Sequential Replacements in a 90-Residue Minibinder Against an Actinomycetes MarR-Family Regulator

The target was a MarR-family winged helix-turn-helix transcriptional regulator from Actinomycetes, a member of a well-known family of DNA-binding proteins. Both the complexes of target and binder and the binding outcomes described here were computed from models; none was measured.

Target sequence: MTDQTPAPLGALALQLLRLFESELFTAMQQAGYPDLRLRHSSVLTAIDPAGTRLTVLAARAGMTPQSMGELVDDLESSGYLTRVNDPTDRRARLIIFTDRGQVAMRACREIAVAIDRRYATLVGPHEYDAARTTLIALRDKLTAEPAE

Starting binder sequence: SEEDEKYYLRSFDRLKRALPKIKMILGKVEDPEFSLSQFAFRVRKLMEEAKKKGMSKEEFKEKAREILREVAPELSDEEVEKIIRLIFGE

The predicted pose of the binder on its target:
């Protein structure tokens, strides 16, 4: 079978995300963060600046609290996260970034920008910017439309 | 004191609730996520110090303002005070 239909948007987006994340975490390890691995991505992107409860973090990541707790323990032992009491509810704990964790996430955002710039040079900066603008417009339309 | 401790707790609760608005005010800052994370982290540490010292409400508020100026030096005085009002309710 030699039928060459274009990949659907979802398949293409997933392929590109996987390539981007692989580059990002490889570069993070090379930049001095060897304990940050791809499996941590959903945890690291779900934490609010003021802290997030474990159950909320798990829900955001689509994980059980037990599985999330294991990832948080791993990142805490590596010095990126810590648990603190929630000052607004003393029965609860919040997950927060440590100073090292905050610096690591700043480095992560800087590396992500560098990867983005390199991708633009591969296909042409104008074509890349136009594609990004189109995807942003699509995302905004899809998130603004009410479900009936 | 117990009254001072309640003040620090209410201030942090307001900080948490105001994060989206604070991030919008930080929009011109080079890395708003870093500035906001540093601010929240340092205010939490300030609360710990304030409880140990029995820091006055006025001192706590002024130190939080200083932290904000350090982590987001791009902000105007007006923008700093807007954020401080969100956190301290003035």

The site on the target combined three kinds of surface. Its loops supplied Asp48, Pro49, Ala50, Gly51, Arg53, Asp86, Pro87 and Thr88. Its strands supplied Val84, Asn85, Leu94, Ile96 and Phe97, and its helices supplied Gln102, Val103, Arg106, Arg109 and Glu110. The surface was therefore partly apolar, with a basic patch at Arg106 and Arg109 and an acidic point at Asp86.

The starting binder was modeled against this site through its first two helices and the loop between them. On helix 1, Leu9 and Phe12 lay against Pro87, while Lys16 paired with Asp86. In the loop, Asp31 formed a salt bridge with Arg109. On helix 2, Glu33 also met Arg109, Phe34 lay against Gln102, Val103 and Arg106, and Phe41 reached Ile96, Thr98, Asp99 and Gln102. Each candidate below was compared with the template, meaning the best design up to that point.

Candidate 1. The replacement was glutamate 33 to arginine, at the start of helix 2. It was predicted to be deleterious, and the template was unchanged. Glu33 had rested against the target's Arg109, whereas Arg33 could not be placed reliably in the model. A likely reason is charge: an acid suits a neighboring arginine, and a second arginine would repel it.

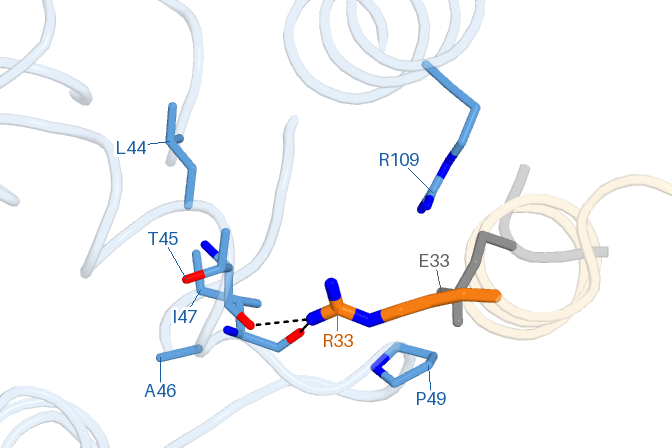
Close-up of glutamate 33 to arginine, with the old side chain in gray, the new one in orange, and target residues Leu44, Thr45, Ala46, Ile47, Pro49 and Arg109 in blue. Dashes in these pictures mark polar contacts in a single prediction; a bond that most other predictions lack is treated as absent in the text.

Candidate 2. Phenylalanine 41 to glutamine, in helix 2, was tested alone. The replacement was predicted to be beneficial and became part of the template. Phe41 had covered Ile96, Thr98, Asp99 and Gln102 of the target. Gln41 kept only Ile96 from that group, but its side chain gained a hydrogen bond to the backbone of Pro49. Two contacts elsewhere disappeared: Asp13 with Thr88, and the backbone hydrogen bond from Gln38 to Gln102. The gain plausibly reflects polarity, since an amide can bond to exposed backbone and a phenyl ring cannot do so in the same way.

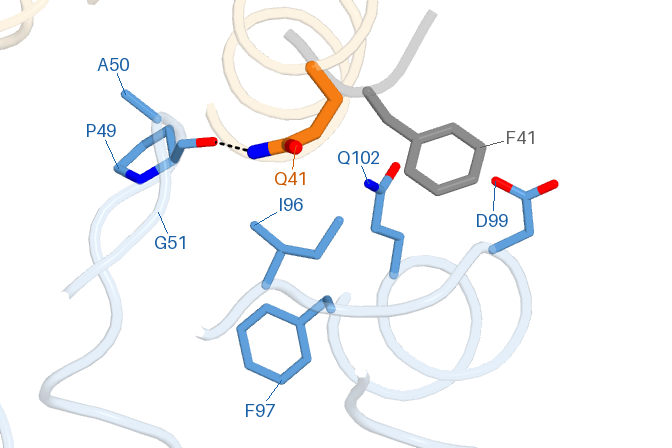
Close-up of phenylalanine 41 to glutamine, with target residues Pro49, Ala50, Gly51, Ile96, Phe97, Asp99 and Gln102.

Candidate 3. Two replacements were combined: aspartate 31 to arginine in the loop and phenylalanine 34 to valine in helix 2. Together they were predicted to be strongly deleterious, so the template stood. Asp31 had formed salt bridges with Arg106 and Arg109, and Phe34 had covered Gln102 and Arg106. Neither new side chain had a dependable position in the model. Placing a positive charge beside two target arginines probably contributed, although the effect of the smaller valine could not be separated from it.

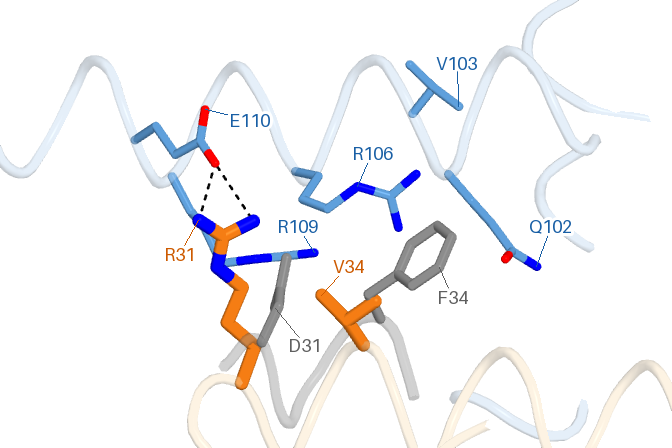
Close-up of aspartate 31 to arginine and phenylalanine 34 to valine, with target residues Gln102, Val103, Arg106, Arg109 and Glu110.

Candidate 4. Leucine 19 to tyrosine, in helix 1, was paired with glutamine 41 to serine, in helix 2. The pair was predicted to be strongly deleterious and was not carried forward. Tyr19 appeared to gain: Leu19 had touched only Pro49, while the tyrosine met Asp48, Pro49 and Ala50 and bonded through its side chain to the backbone of Ala50. Ser41, however, lost the bond to the Pro49 backbone and the contact with Ile96, keeping only a marginal approach to Gln102. Serine may simply be too short for this position, but the pair did not isolate its effect.

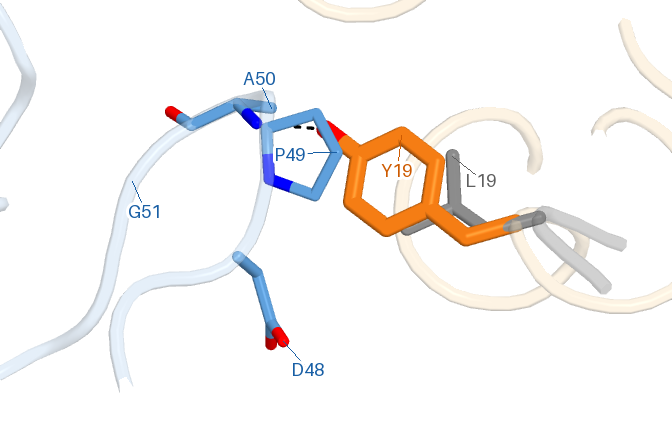
Close-up of leucine 19 to tyrosine, with target residues Asp48, Pro49, Ala50 and Gly51.

Candidate 5. Aspartate 31 to glutamine was made alone. It was predicted to be deleterious, leaving the template as it was. Gln31 still lay against Arg106 and Arg109, and it hydrogen-bonded to the Arg106 backbone and to Glu110. What it lacked was the aspartate's salt bridges to the two arginines, and Glu33 also lost its contact with Arg109. The result suggests that negative charge mattered more here than the number of polar contacts.

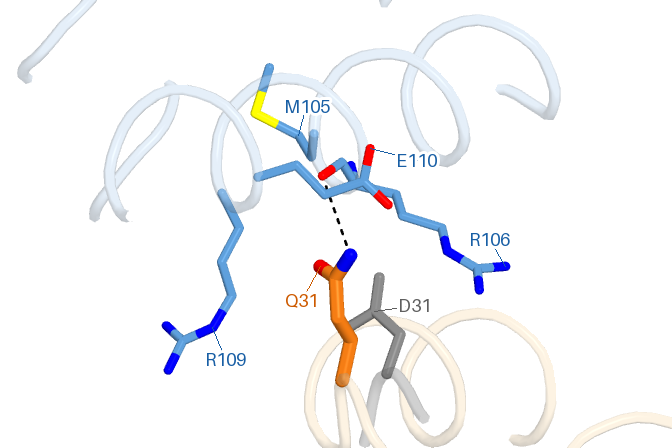
Close-up of aspartate 31 to glutamine, with target residues Met105, Arg106, Arg109 and Glu110.

Candidate 6. Glutamate 33 to aspartate and glutamine 41 to leucine, both in helix 2, were introduced together. The combination was predicted to be strongly deleterious, and the template did not change. Glu33 had touched Arg109, and Gln41 had bonded to the Pro49 backbone beside Ile96; neither replacement could be positioned with certainty. Leucine has no polar group to restore that hydrogen bond, which may explain part of the loss. The shorter aspartate may also have contributed.

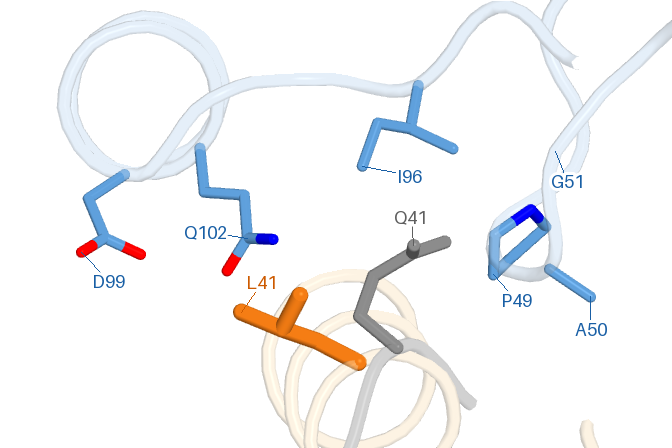
Close-up of glutamine 41 to leucine, with target residues Pro49, Ala50, Gly51, Ile96, Asp99 and Gln102.

Candidate 7. The next pair was glutamate 33 to glycine and glutamine 38 to histidine, again in helix 2. It was predicted to be strongly deleterious and was set aside. Gly33 made no lasting contact with the target, where Glu33 had met Arg109. Position 38 changed little, from a marginal approach to Asp99 and Gln102 to a similarly weak one to Gln102 alone. Loss of the acidic side chain at position 33 is the more visible change, although the two effects were not separated.

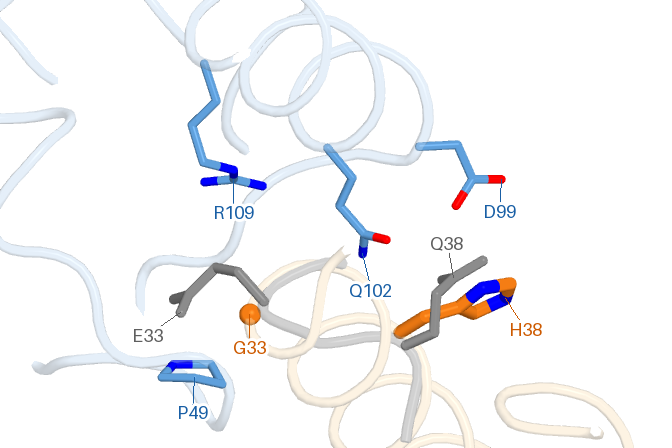
Close-up of glutamine 38 to histidine and glutamate 33 to glycine, with target residues Pro49, Asp99, Gln102 and Arg109.

Candidate 8. Glutamine 38 to tyrosine was examined by itself. The replacement was predicted to be deleterious, so the template was retained. Gln38 had only grazed Asp99 and Gln102, and Tyr38 held no stable contact with the target. The bulkier aromatic ring may fit poorly here, but so small a change in contacts does not really account for the result.

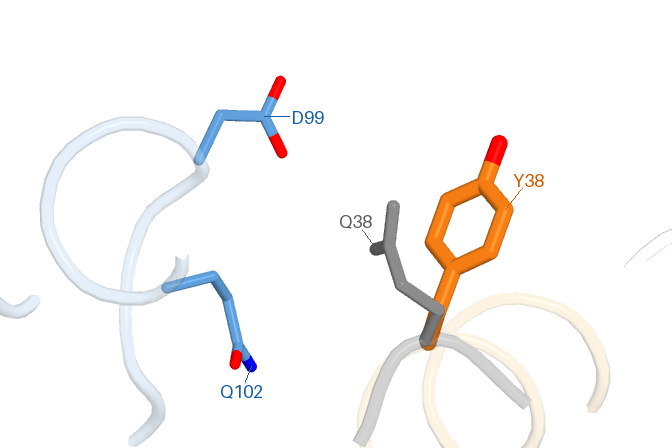
Close-up of glutamine 38 to tyrosine, with target residues Asp99 and Gln102.

Candidate 9. Glutamate 33 to glutamine was combined with glutamine 41 to histidine. This pair was predicted to be deleterious and did not enter the template. Gln33 remained against Arg109 but no longer offered a negative charge. His41 exchanged the Pro49 backbone bond and the Ile96 contact for a hydrogen bond to Asp99. The missing charge at position 33 is one plausible cause; the altered bonding at position 41 is another.

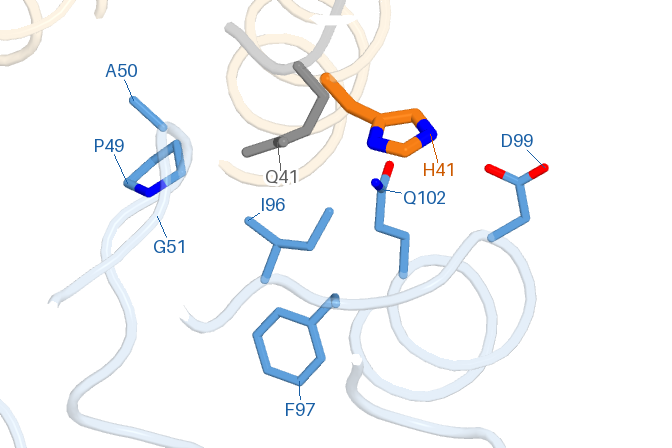
Close-up of glutamine 41 to histidine, with target residues Pro49, Ala50, Gly51, Ile96, Phe97, Asp99 and Gln102.

Candidate 10. Lysine 16 to arginine, in helix 1, was made together with serine 37 to methionine, in helix 2. The pair was predicted to be beneficial, and both replacements entered the template. Lys16 had rested on Ala50; Arg16 did the same and added a salt bridge with Asp86 and a hydrogen bond to Thr88. Ser37 had touched Pro49 and bonded to Gln102, while Met37 reached Pro49, Phe97 and Gln102. Methionine's larger apolar side chain plausibly suits Pro49 and Phe97, but the benefit belongs to the pair.

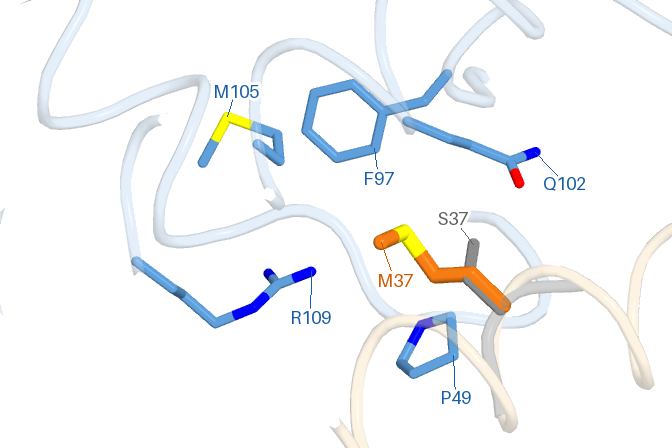
Close-up of serine 37 to methionine, with target residues Pro49, Phe97, Gln102, Met105 and Arg109.

Candidate 11. Phenylalanine 12 to leucine, in helix 1, accompanied aspartate 31 to glutamine, in the loop. They were jointly predicted to be strongly deleterious, and the template remained in place. Phe12 had covered Pro87 and Thr88, whereas Leu12 touched only Pro87. Gln31 lay against Arg109 and bonded to Glu110, but the salt bridge to Arg109 was gone. Elsewhere, Leu9 gained Pro87 and Arg44 gained a bond to the Ala50 backbone, while Glu33 lost Arg109 and Arg44 lost Pro87. Loss of charge at position 31 again offers a reasonable partial explanation, since the same replacement alone had been unfavorable.

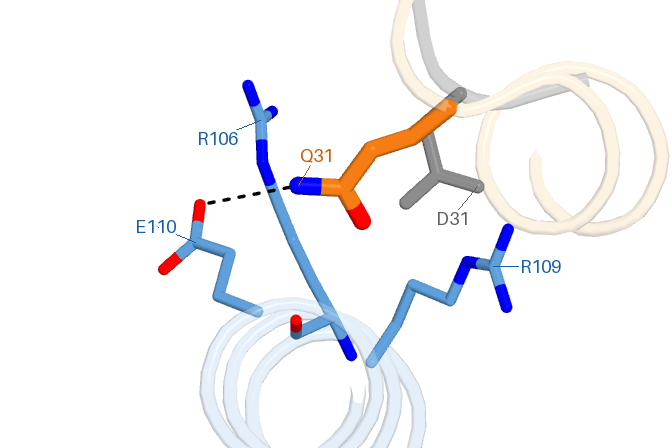
Close-up of aspartate 31 to glutamine, with target residues Arg106, Arg109 and Glu110.

Candidate 12. Leucine 9 to phenylalanine, in helix 1, was joined by alanine 40 to lysine, in helix 2. The outcome was predicted to be strongly deleterious, and neither replacement was kept. Leu9 had met Thr88 and Ala40 had met Ala50, but the model gave no trustworthy placement for either new residue. Both replacements were larger than the originals, so crowding is possible, though it was not shown directly.

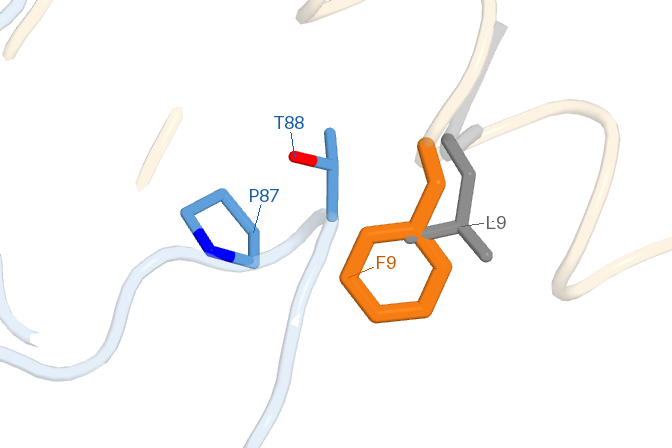
Close-up of leucine 9 to phenylalanine, with the variant laid onto the earlier design's pose and target residues Pro87 and Thr88.

Candidate 13. Leucine 19 to methionine was paired with aspartate 31 to phenylalanine. The pair was predicted to be deleterious, and the template was not altered. Met19 kept Pro49 and added Ala50. Phe31 lay against Arg106, Arg109 and Glu110 but gave up the salt bridge to Arg109. Arg16 lost Ala50, Glu33 lost Arg109, and Gln41 lost its bond to the Pro49 backbone. An uncharged ring cannot replace aspartate's charge pairing, which probably weighed against this candidate.

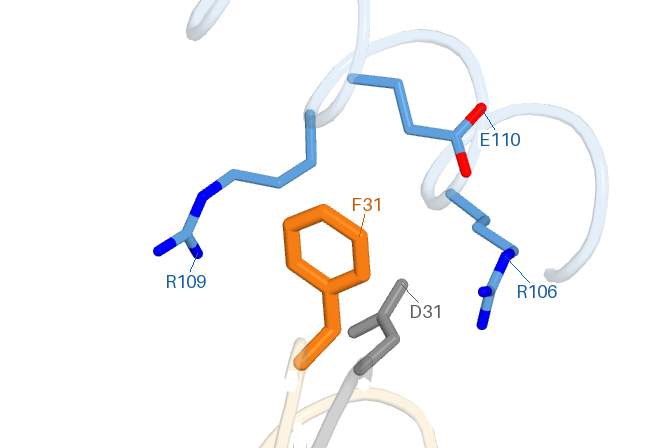
Close-up of aspartate 31 to phenylalanine, with target residues Arg106, Arg109 and Glu110.

Candidate 14. Leucine 9 to alanine and leucine 19 to glutamine, both in helix 1, were introduced together. They were predicted to be beneficial, and both joined the template. Ala9 retained only slight proximity to Pro87 and Thr88. Gln19 exchanged leucine's contact with Pro49 for one with Ala50, including a side-chain hydrogen bond to its backbone. Arg16 lost its contact with Ala50 and its bond to Thr88. The new polar bond at position 19 may have helped, but the contribution of Ala9 remains unresolved.

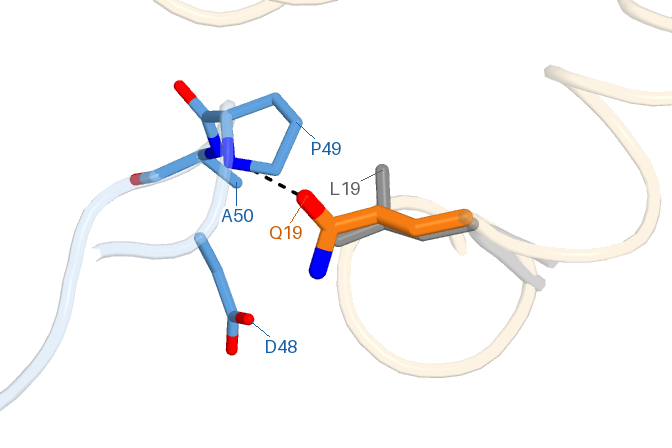
Close-up of leucine 19 to glutamine, with target residues Asp48, Pro49 and Ala50.

Candidate 15. Arginine 16 to lysine was tested alone. It was predicted to be neutral, and the template kept its arginine. Both residues paired with Asp86, and both placed a positive charge near the target's Arg53. Lys16 also bonded to Thr88. The shared positive charge probably explains why the two were nearly interchangeable.

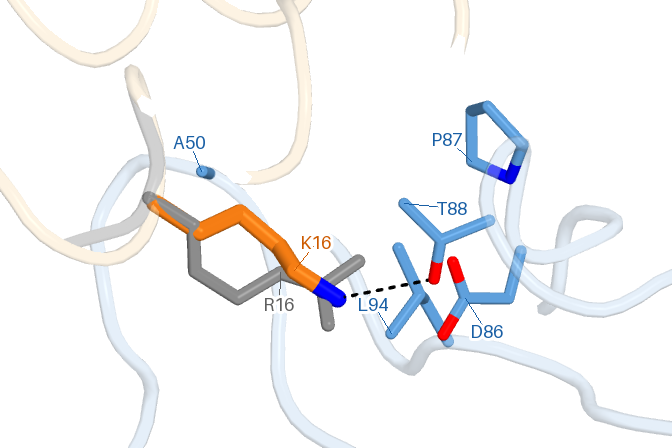
Close-up of arginine 16 to lysine, with target residues Ala50, Asp86, Pro87, Thr88 and Leu94.

Candidate 16. Methionine 37 to tyrosine and glutamine 38 to aspartate were combined in helix 2. The pair was predicted to be deleterious, and the template was preserved. Tyr37 kept Pro49, Phe97 and Gln102 and added a side-chain bond to the Phe97 backbone. Asp38 lost the hydrogen bond that Gln38 had made to Gln102. Elsewhere, Arg16 gained a bond to Thr88, Gln19 gained contact with Asp48, and the close approach of like charges between Glu30 and Glu110 disappeared. The contacts therefore leave the result largely unexplained; the lost bond at position 38 is the only clear deficit.

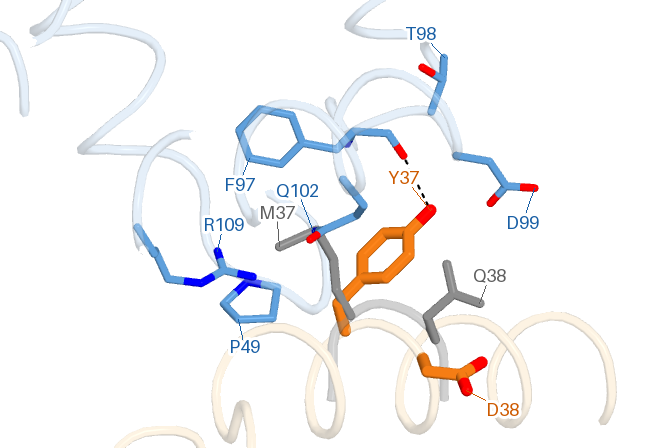
Close-up of methionine 37 to tyrosine and glutamine 38 to aspartate, with target residues Pro49, Phe97, Thr98, Asp99, Gln102 and Arg109.

Candidate 17. Methionine 37 to aspartate was made on its own. The replacement was predicted to be strongly deleterious and was discarded. Asp37 still met Pro49 and Gln102 but lost Phe97. Phe12 and Arg16 gained contact with Ala50, while Arg44 lost Pro87. A charged side chain is likely a poor match for the apolar surface that methionine had covered.

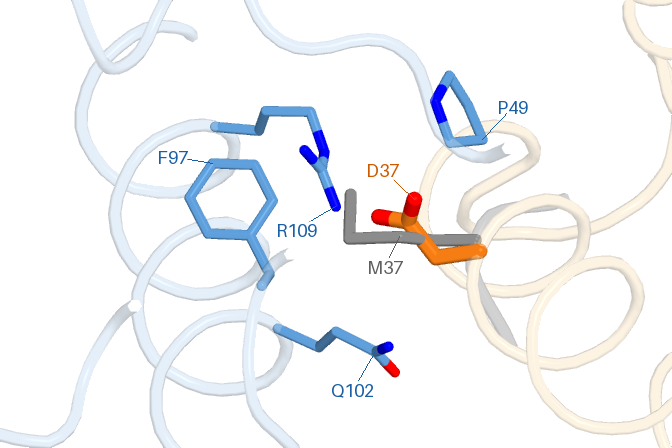
Close-up of methionine 37 to aspartate, with target residues Pro49, Phe97, Gln102 and Arg109.

Candidate 18. Arginine 16 to tryptophan was combined with lysine 23 to leucine, both in helix 1. The pair was predicted to be strongly deleterious and left the template intact. Trp16 met Ala50 and bonded to the Gly51 backbone but lost the salt bridge with Asp86. Position 23 had no stable target contact in either form. Glu33 gained a salt bridge with Arg109, and Gln41 gained bonds to Asp99 and Gln102, yet Gln41 lost Ile96 and the Pro49 backbone, and Asp31 lost its packing against Arg109. The lost positive charge at position 16 is a plausible contributor, although the leucine's effect was not isolated.

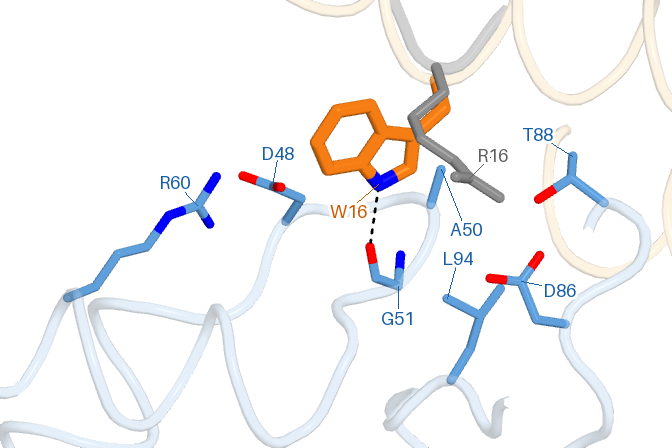
Close-up of arginine 16 to tryptophan, with target residues Asp48, Ala50, Gly51, Arg60, Asp86, Thr88 and Leu94.

The best design was the template established by candidate 14. It differed from the starting binder by Ala9, Arg16, Gln19, Met37 and Gln41, and it was predicted to be far better than that binder.

Final binder sequence: SEEDEKYYARSFDRLRRAQPKIKMILGKVEDPEFSLMQFAQRVRKLMEEAKKKGMSKEEFKEKAREILREVAPELSDEEVEKIIRLIFGE

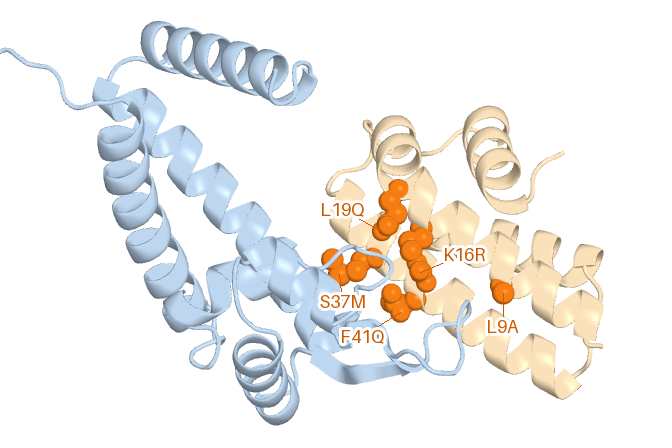
The whole final complex, with the target in pale blue, the binder in pale orange, and the side chains that differ from the start as orange spheres.

For this target, the predictions favor a binder that matches charge at two separate points. Aspartate at position 31 faces Arg106 and Arg109, and every replacement tried there was unfavorable, including glutamine alone. Glutamate at position 33 supports the same patch. Arginine alone was unfavorable there; aspartate, glycine and glutamine also fared poorly, but only alongside other replacements. At position 16, a positive side chain suits Asp86, with arginine and lysine predicted to be about equal.

Between these points, the predictions favor polar side chains that reach exposed backbone. Glutamine at position 41 was better than phenylalanine in a direct comparison, while serine, leucine and histidine were tested only in unfavorable pairs. Glutamine at position 19 is promising, but its benefit was shared with Ala9. Glutamine is also the safer choice at position 38, even though its contacts there are weak.

Apolar contact remains important. Methionine at position 37 suits Pro49 and Phe97, and aspartate should be avoided there. Phe12 against Pro87, Phe34 against Gln102 and Arg106, and the small Ala40 against Ala50 are worth keeping, though their replacements were never tested alone. Leu36, Arg44 and Met47 also contribute contacts but were not varied. Above all, the predictions advise against positive charge beside Arg109, and against judging a replacement by its number of contacts alone.